The target is a UBP-type domain-containing protein from Sporadotrichida.

Target sequence: MGGFAAVYPKTDCPHCVPENIKPLAEMIASGKKVTDPCTQCQVGGEVWLCLTCAEVHCSRYVEGHMALHNASEGHPLVFSFADFSYWCYICDSYVIHATLNHHKEGAAECFYKQKFGAESDADAIIQKMRESKHEPKDE

Starting nanobody, numbered sequentially: EVQLVESGGGLVQAGGSLRLSCVASGIDISRLSMAWYRQPPGNERDWVATILPILTFYADSVKGRFTVSRDNAKNTLYLQMNSLEPEDTATYYCWDPANNIWGQGTLVTVSS

In silico complex, binder last:
């Protein structure tokens, strides 16, 4: 309800544990790409990656197929291909956690390199998103 | 060993600007999720802003006036504070939430 005004990522999410997080190497070996579309409706861009099973589904702001996936499979953690945030459906919050790890072997780092290139300036990308009036969206 | 060191605090008149720096060592922050918090005198530590790899979040009280950014070449996180108000008087801290590392803080005093 007032979550947009007070939204900041949770840092103590108890669901950021290995059994909920498929190894990134397995996702990459299977051909997962930051450009993959929603499995059900084929929309690109505004989609999430399920960190448990690697399925890609659109956000609640399109057709809500990732929310449906969470409801049916109980997989709590997702990563946005649009804004590179992590979300936990059980905590109903963005999350930052060491197990999701922001260094060289994490999903954000890997898919950042796919989408923008390894040498791209993240601060310039943030500035561009800010100029387009993009605001973080809950899931 | 990971260290975060804030600087740039000082005394400024209302309506003025300051840029705080948080220099990181022992960790590459170039796409790391980090945050700024502040502790007003005699009060609890309040969230100010968070930066993710390509996204930023701001508390309502600072939105439009403060900007978080980083300089990858200097491994430094910044907080640009514009249109400062006396209510912004606080010790400002940077934080690496994944590793739970805080800096020592830098004091900002805004006079009317």
């Amino acid at each position: 309800m007032g979550g947009f005004a007070a939204v900041y990522p949770k840092t103590d999410c108890p669901h950021c544990v290995p059994e909920n997080i498929k190894p990134l190497a397995e996702m990459i070996a299977s051909g997962k790409k930051v450009t993959d579309p929603c499995t059900q409706c084929q929309v690109g861009g505004e989609v999430w990656l399920c960190l448990t099973c690697a399925e890609v589904h659109c956000s609640r702001y399109v057709e809500g197929h990732m929310a449906l996936h969470n409801a049916s499979e109980g997989h709590p953690l997702v990563f946005s291909f649009a804004d590179f945030s992590y979300w936990c459906y059980i905590c109903d919050s963005y999350v930052i956690h060491a197990t999701l790890n922001h260094h060289k072997e994490g999903a954000a780092e890997c898919f950042y390199k796919q989408k923008f290139g390894a040498e791209s300036d993240a601060d310039a990308i943030i500035q561009k998103m800010r100029e387009s009036k993009h605001e973080p969206k809950d899931e | 060993e990971v260290q975060l060191v804030e600087s740039g605090g000082g005394l400024v008149q209302a309506g003025g600007s300051l840029r705080l720096s948080c220099v990181a060592s022992g960790i590459d922050i170039s796409r790391l999720s980090m945050a700024w918090y502040r502790q007003p005198p005699g009060n609890e530590r309040d969230w100010v802003a968070t930066i993710l790899p390509i996204l930023t979040f701001y508390a309502d009280s600072v939105k439009g006036r403060f900007t978080v950014s980083r300089d990858n070449a200097k491994n430094t996180l910044y907080l640009q504070m514009n249109s400062l108000e006396p209510e912004d008087t606080a010790t400002y801290y940077c934080w690496d939430p994944a590793n739970n590392i805080w800096g020592q803080g830098t004091l900002v005093t805004v006079s009317s």

All structures and binding outcomes here are predictions, with no measurements behind them.

Q: In the binder's CDR3 loop, Trp95 and Pro97 rest against target Thr11, and Pro97 also meets target Ile96. Is it correct to say that Trp95Met+Pro97Glu is predicted to outperform the starting sequence?

A: No, it is predicted to underperform badly, and the start remains the parent sequence. No reliable binding arrangement emerges, perhaps because flexible side chains, one of them charged, cannot replace two rings on this largely nonpolar patch.

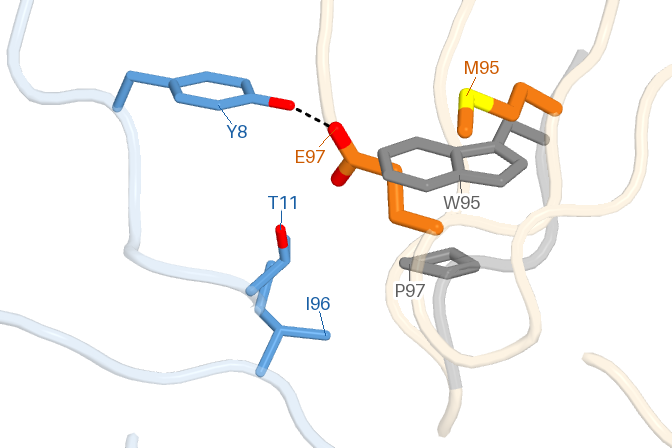
Trp95Met+Pro97Glu beside target Tyr8, Thr11 and Ile96, with old side chains gray, new ones orange and target residues blue. The close-ups each come from a single predicted structure, whose polar contacts are dashed; some don't hold up in repeat predictions, and the text doesn't count them.

Q: Binder Ile54, in CDR2, nestles among target Asp83, Phe84, Tyr112, Phe116 and Ile125, while binder Ala98, in CDR3, grazes target residues 96 to 98. Is Ile54Val+Ala98Phe a better, worse or equivalent binder?

A: A much worse one in prediction, so it is dropped. The complex is too uncertain to interpret, though phenylalanine may be too bulky for the alanine's place.

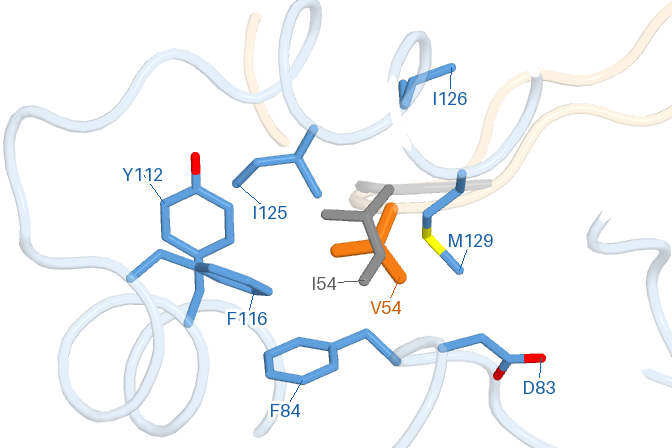
Ile54Val overlaid on the parent's pose, among target Asp83, Phe84, Tyr112 and Phe116.

Q: Near that same Ile54, binder Thr56 hydrogen-bonds to target Arg130. Does Ile54Tyr+Thr56Asp show enhanced predicted affinity over the parent sequence?

A: No, predicted affinity is greatly diminished, and the parent stays. The mutant has no dependable placement. Aspartate could in principle pair with the arginine, but tyrosine may crowd a site that accommodated isoleucine.

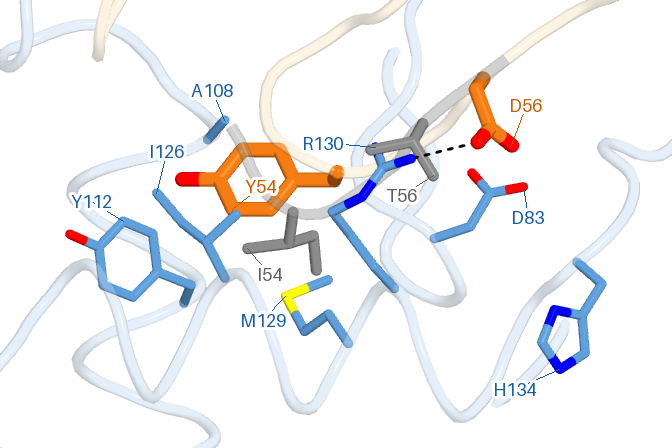
Ile54Tyr+Thr56Asp with target Asp83, Tyr112, Ile126 and Arg130.

Q: Binder Arg31, in CDR1, forms a salt bridge with target Glu109 and leans on Tyr112, while Asn99, in CDR3, has no lasting contact. True or false: Arg31Phe+Asn99Leu would favor binding.

A: True, according to the prediction, and this becomes the parent sequence. Phe31 lies against target Ala108, Glu109, Tyr112, Ala122 and Ile126. The binder shifts, its Pro53 gaining a backbone hydrogen bond to target Arg130 and its Leu52 leaving target Ser85. Covering this mostly hydrophobic helical surface probably outweighs the lost salt bridge, although Leu99, still without a lasting contact, may contribute.

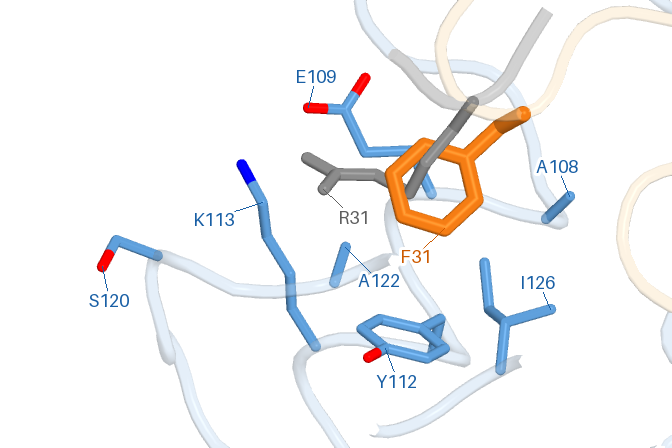
Arg31Phe with target Ala108, Glu109, Tyr112, Ala122 and Ile126.

Q: Binder Leu55, in CDR2, touches target Asp83, Tyr94 and Pro136, while Asp96, in CDR3, has no regular partner. Is Leu55His+Asp96Asn harmful or helpful?

A: Very harmful to predicted binding, so neither change is kept. No clear binding mode appears. The more polar histidine may fit poorly against the target's tyrosine and proline rings.

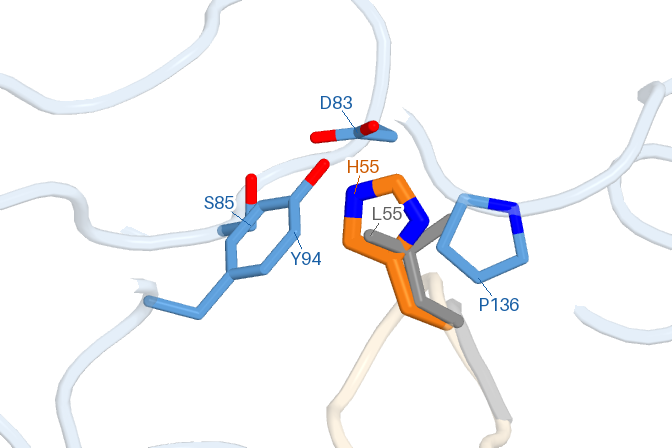
Leu55His overlaid on the parent's pose, near target Asp83, Tyr94 and Pro136.

Q: Binder Ser33, in CDR1, sits against target Ile96, and binder Thr56 now only brushes target Arg130 and Pro136. Is it correct to expect Ser33Asn+Thr56Lys to outperform the parent sequence?

A: No, it falls far short in modelled binding and is set aside. Asn33 still meets target Ile96, and Lys56 gains a salt bridge to target Asp123. But binder Phe31 loses target Ala108, and binder Ile51 and Pro53 lose their hold on target Arg130. The new charge pair seems not to repay those losses.

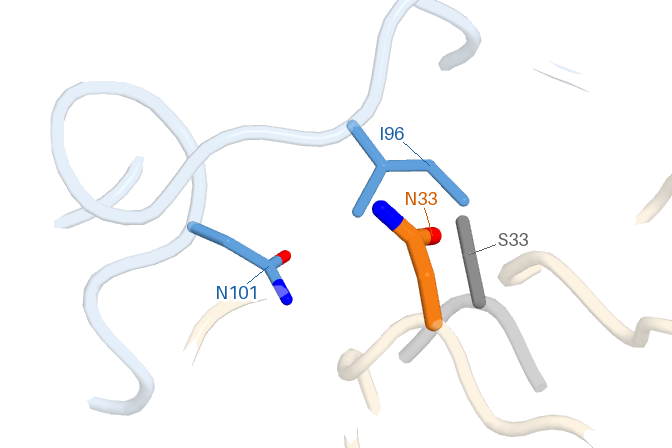
Ser33Asn beside target Ile96 and Asn101.

Q: Binder Ile54 now contacts target Asp83, Ile126 and Met129, with a backbone hydrogen bond to Arg130. Binder Leu55 also borders target Asp83. Is Ile54Arg+Leu55Arg better, worse or equivalent?

A: Far worse as computed, leaving the parent in place. No convincing complex forms. Despite the nearby aspartate, two long positive side chains probably suit neither the nonpolar surroundings nor target Arg130.

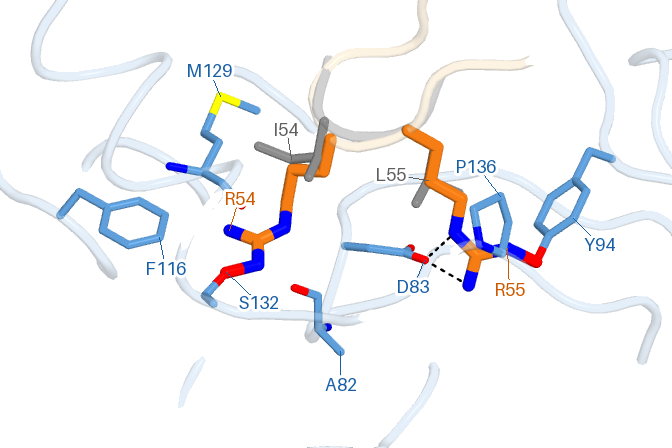
Ile54Arg+Leu55Arg with target Asp83, Tyr94, Met129 and Pro136.

Q: Binder Phe31 covers the helical patch around target Tyr112, and binder Leu55 lies by target Asp83, Tyr94 and Pro136. Does Phe31Met+Leu55Asp enhance predicted affinity?

A: No, predicted affinity drops sharply, and the mutant is discarded. Its position on the target is unresolved. Asp55 might repel target Asp83, and methionine lacks phenylalanine's flat packing face.

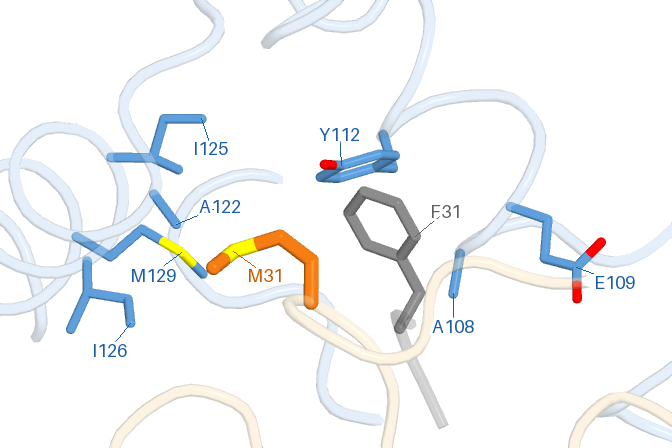
Phe31Met with target Ala108, Glu109, Tyr112 and Ile126.

Q: In CDR2, binder Ile51 leans on target Arg130, and binder Leu52 on target Pro9 and Ile96. True or false: Ile51Val+Leu52Trp would favor binding.

A: False; it is expected to disfavor binding strongly, and the parent stands. There is no trustworthy structure to inspect, but tryptophan may overfill the leucine's space.

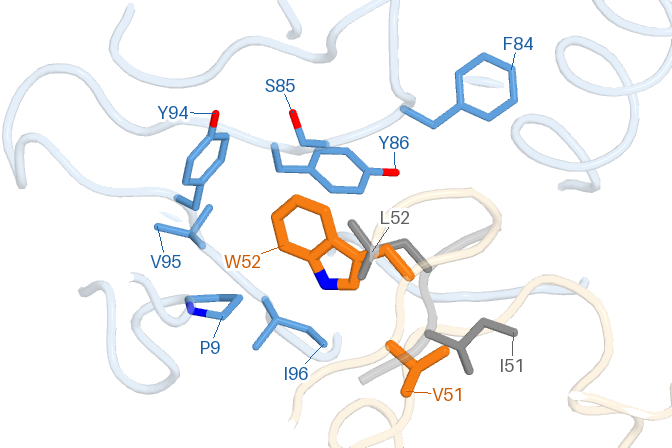
Ile51Val+Leu52Trp with target Pro9, Ser85, Tyr94 and Ile96.

Q: Binder Leu32, in CDR1, skims target Asn101 and His102, while binder Ile54 still meets target Asp83, Ile126, Met129 and Arg130. Is Leu32Asn+Ile54Val harmful or helpful?

A: Helpful, the prediction suggests, and both changes enter the parent sequence. Val54 keeps those contacts and adds packing against target Arg130, while Asn32 lightly touches target His103. Binder Leu55 trades target Pro136 for Lys133, and binder Thr56 replaces Ile51 against target Arg130. The smaller valine may let CDR2 settle more comfortably. Ile54Val fared badly earlier alongside Ala98Phe, so the partner change or the intervening shift in pose probably matters.

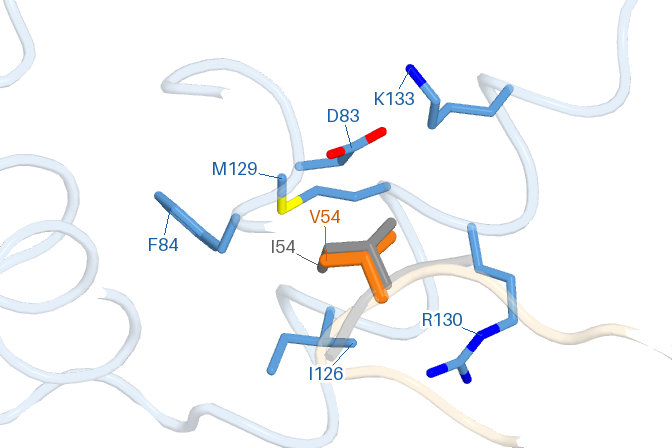
Ile54Val with target Asp83, Ile126, Met129 and Arg130.

Q: Binder Phe31 now touches target Ala108, Glu109 and Tyr112, and binder Leu55 touches target Asp83, Tyr94 and Lys133. Is it correct to say that Phe31Trp+Leu55Tyr outperforms the parent sequence?

A: No, it is predicted to do much worse and is not kept. The binder finds no settled position, possibly because one or both larger aromatics exceed the available room.

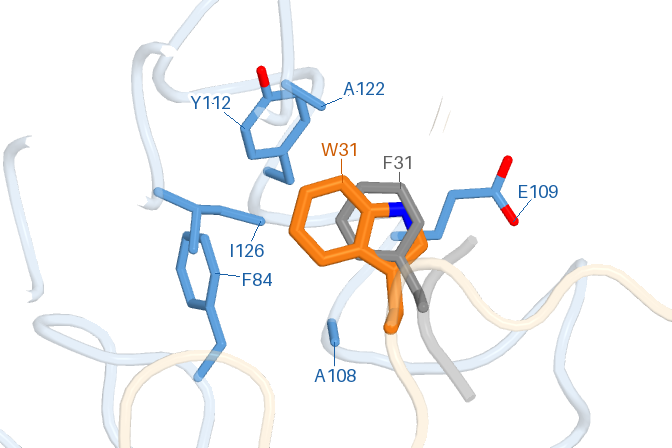
Phe31Trp with target Phe84, Ala108, Glu109 and Tyr112.

Q: Binder Leu52 is tucked against target Pro9, Tyr94 and Ile96, while Tyr58, also in CDR2, now has no stable contact. Is Leu52Ser+Tyr58Arg better, worse or equivalent?

A: Much worse in predicted binding, so the parent carries on. The interface cannot be defined with confidence, but a small polar serine would probably leave the hydrophobic patch uncovered.

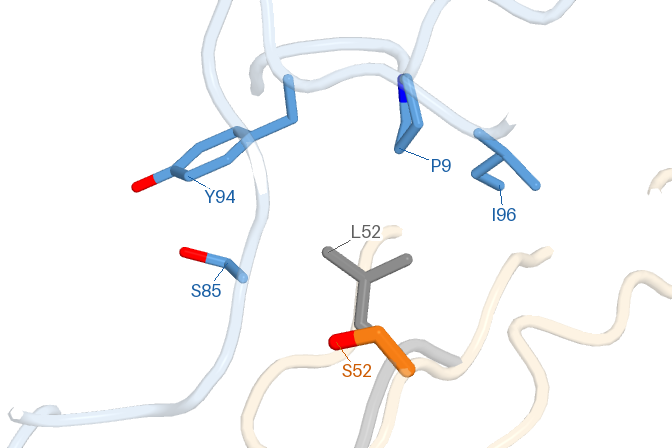
Leu52Ser overlaid on the parent's pose, near target Pro9, Tyr94 and Ile96.

Q: Binder Tyr58 remains unengaged, and binder Ala98 just reaches target residues 96 to 98. Does Tyr58Asp+Ala98Leu show enhanced computed affinity?

A: No, computed affinity is much diminished, and both changes are dropped. Asp58 finds no partner, while Leu98 presses on target Ile96, His97 and Asn101. The binder shifts and gains some contacts, but loses packing on target Ala108 from Phe31 and on target Tyr94 from Leu52, along with Val54's backbone bond to target Arg130. Bulk at binder position 98 may lever the other loops out of place.

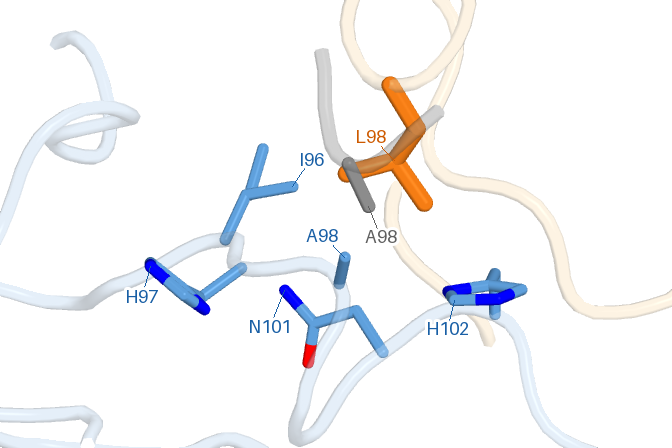
Ala98Leu with target Ile96, His97, Asn101 and His102.

Q: Binder Asn32 grazes target His103, and Phe57, in CDR2, rests on target Pro9 and Tyr94. True or false: Asn32Ser+Phe57Leu would favor binding.

A: False; modelled binding suffers greatly, and the parent is retained. Leu57 keeps both partners, and binder Ser32 and Asp96 gain hydrogen bonds to target His103, though binder Thr56 leaves target Arg130. These contacts do not explain so large a decline; the missing aromatic ring may matter.

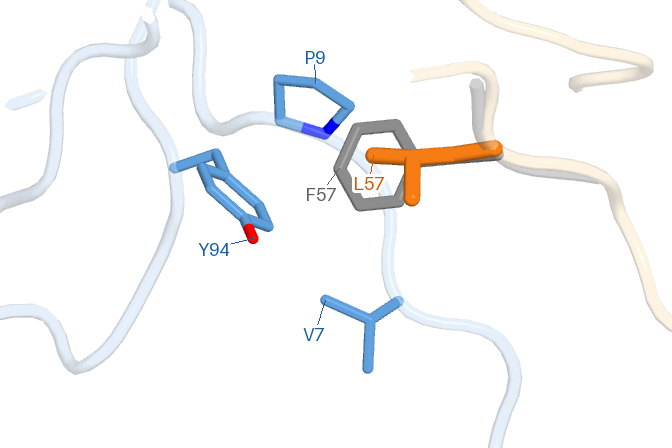
Phe57Leu with target Val7, Pro9 and Tyr94.

Q: In CDR1, binder Asp28 has no persistent contact, and Asn32 only brushes target His103. Is Asp28Glu+Asn32Ala harmful or helpful?

A: Helpful to predicted binding, and both changes are kept. Glu28 forms a salt bridge with target Lys104, though it also nears the like-charged Glu109. Ala32 makes a backbone-to-backbone hydrogen bond with target His102. Binder Asp96 bonds to target His103 and binder Phe31 regains target Ile126, while binder Arg70 approaches the like-charged target Arg130. Glutamate's longer reach and alanine's small size may together let CDR1 engage this target loop.

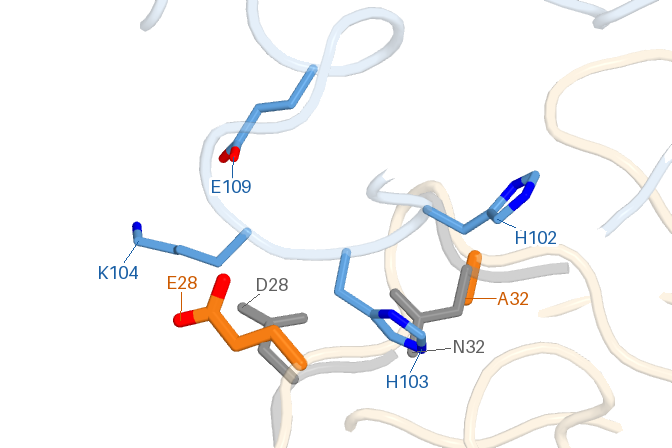
Asp28Glu+Asn32Ala with target His102, His103, Lys104 and Glu109.

That mutant is the best design overall. It carries Asp28Glu+Arg31Phe+Leu32Ala+Ile54Val+Asn99Leu and is predicted to bind far better than the start.

Final sequence: EVQLVESGGGLVQAGGSLRLSCVASGIEISFASMAWYRQPPGNERDWVATILPVLTFYADSVKGRFTVSRDNAKNTLYLQMNSLEPEDTATYYCWDPALNIWGQGTLVTVSS

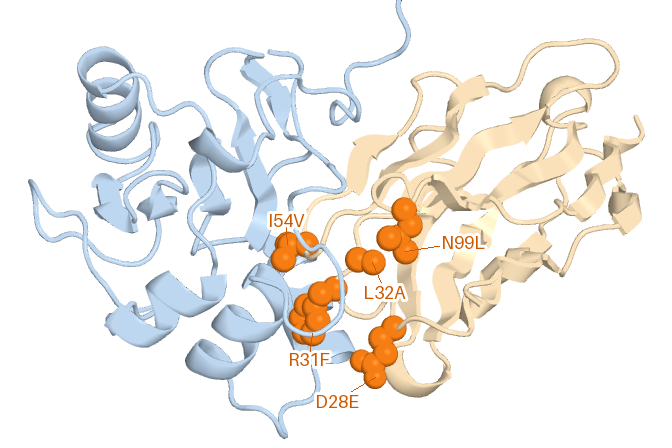
The whole final complex, with the target pale blue, the binder pale orange and side chains that differ from the start as orange spheres.

What does this target want from a binder? Changes came in pairs, so preferences at single positions are inferences. In CDR1, the predictions favor phenylalanine at 31 against the target helices, a small residue at 32 whose backbone can meet target His102, and glutamate at 28 within reach of target Lys104.

In CDR2, they favor nonpolar side chains of closely matched size: Leu52 and Phe57 over target Pro9 and Tyr94, Leu55 beside target Tyr94, and Pro53 and Val54 with backbone bonds to target Arg130. In CDR3, they favor keeping Trp95 and Pro97 on target Thr11, Asp96 by target His103, and a small residue at 98.

They argue against charged or bulkier residues at binder positions 54 and 55, resizing 52, removing the ring at 57 and enlarging 98. A new salt bridge or hydrogen bond appears worthwhile only when the existing packing survives.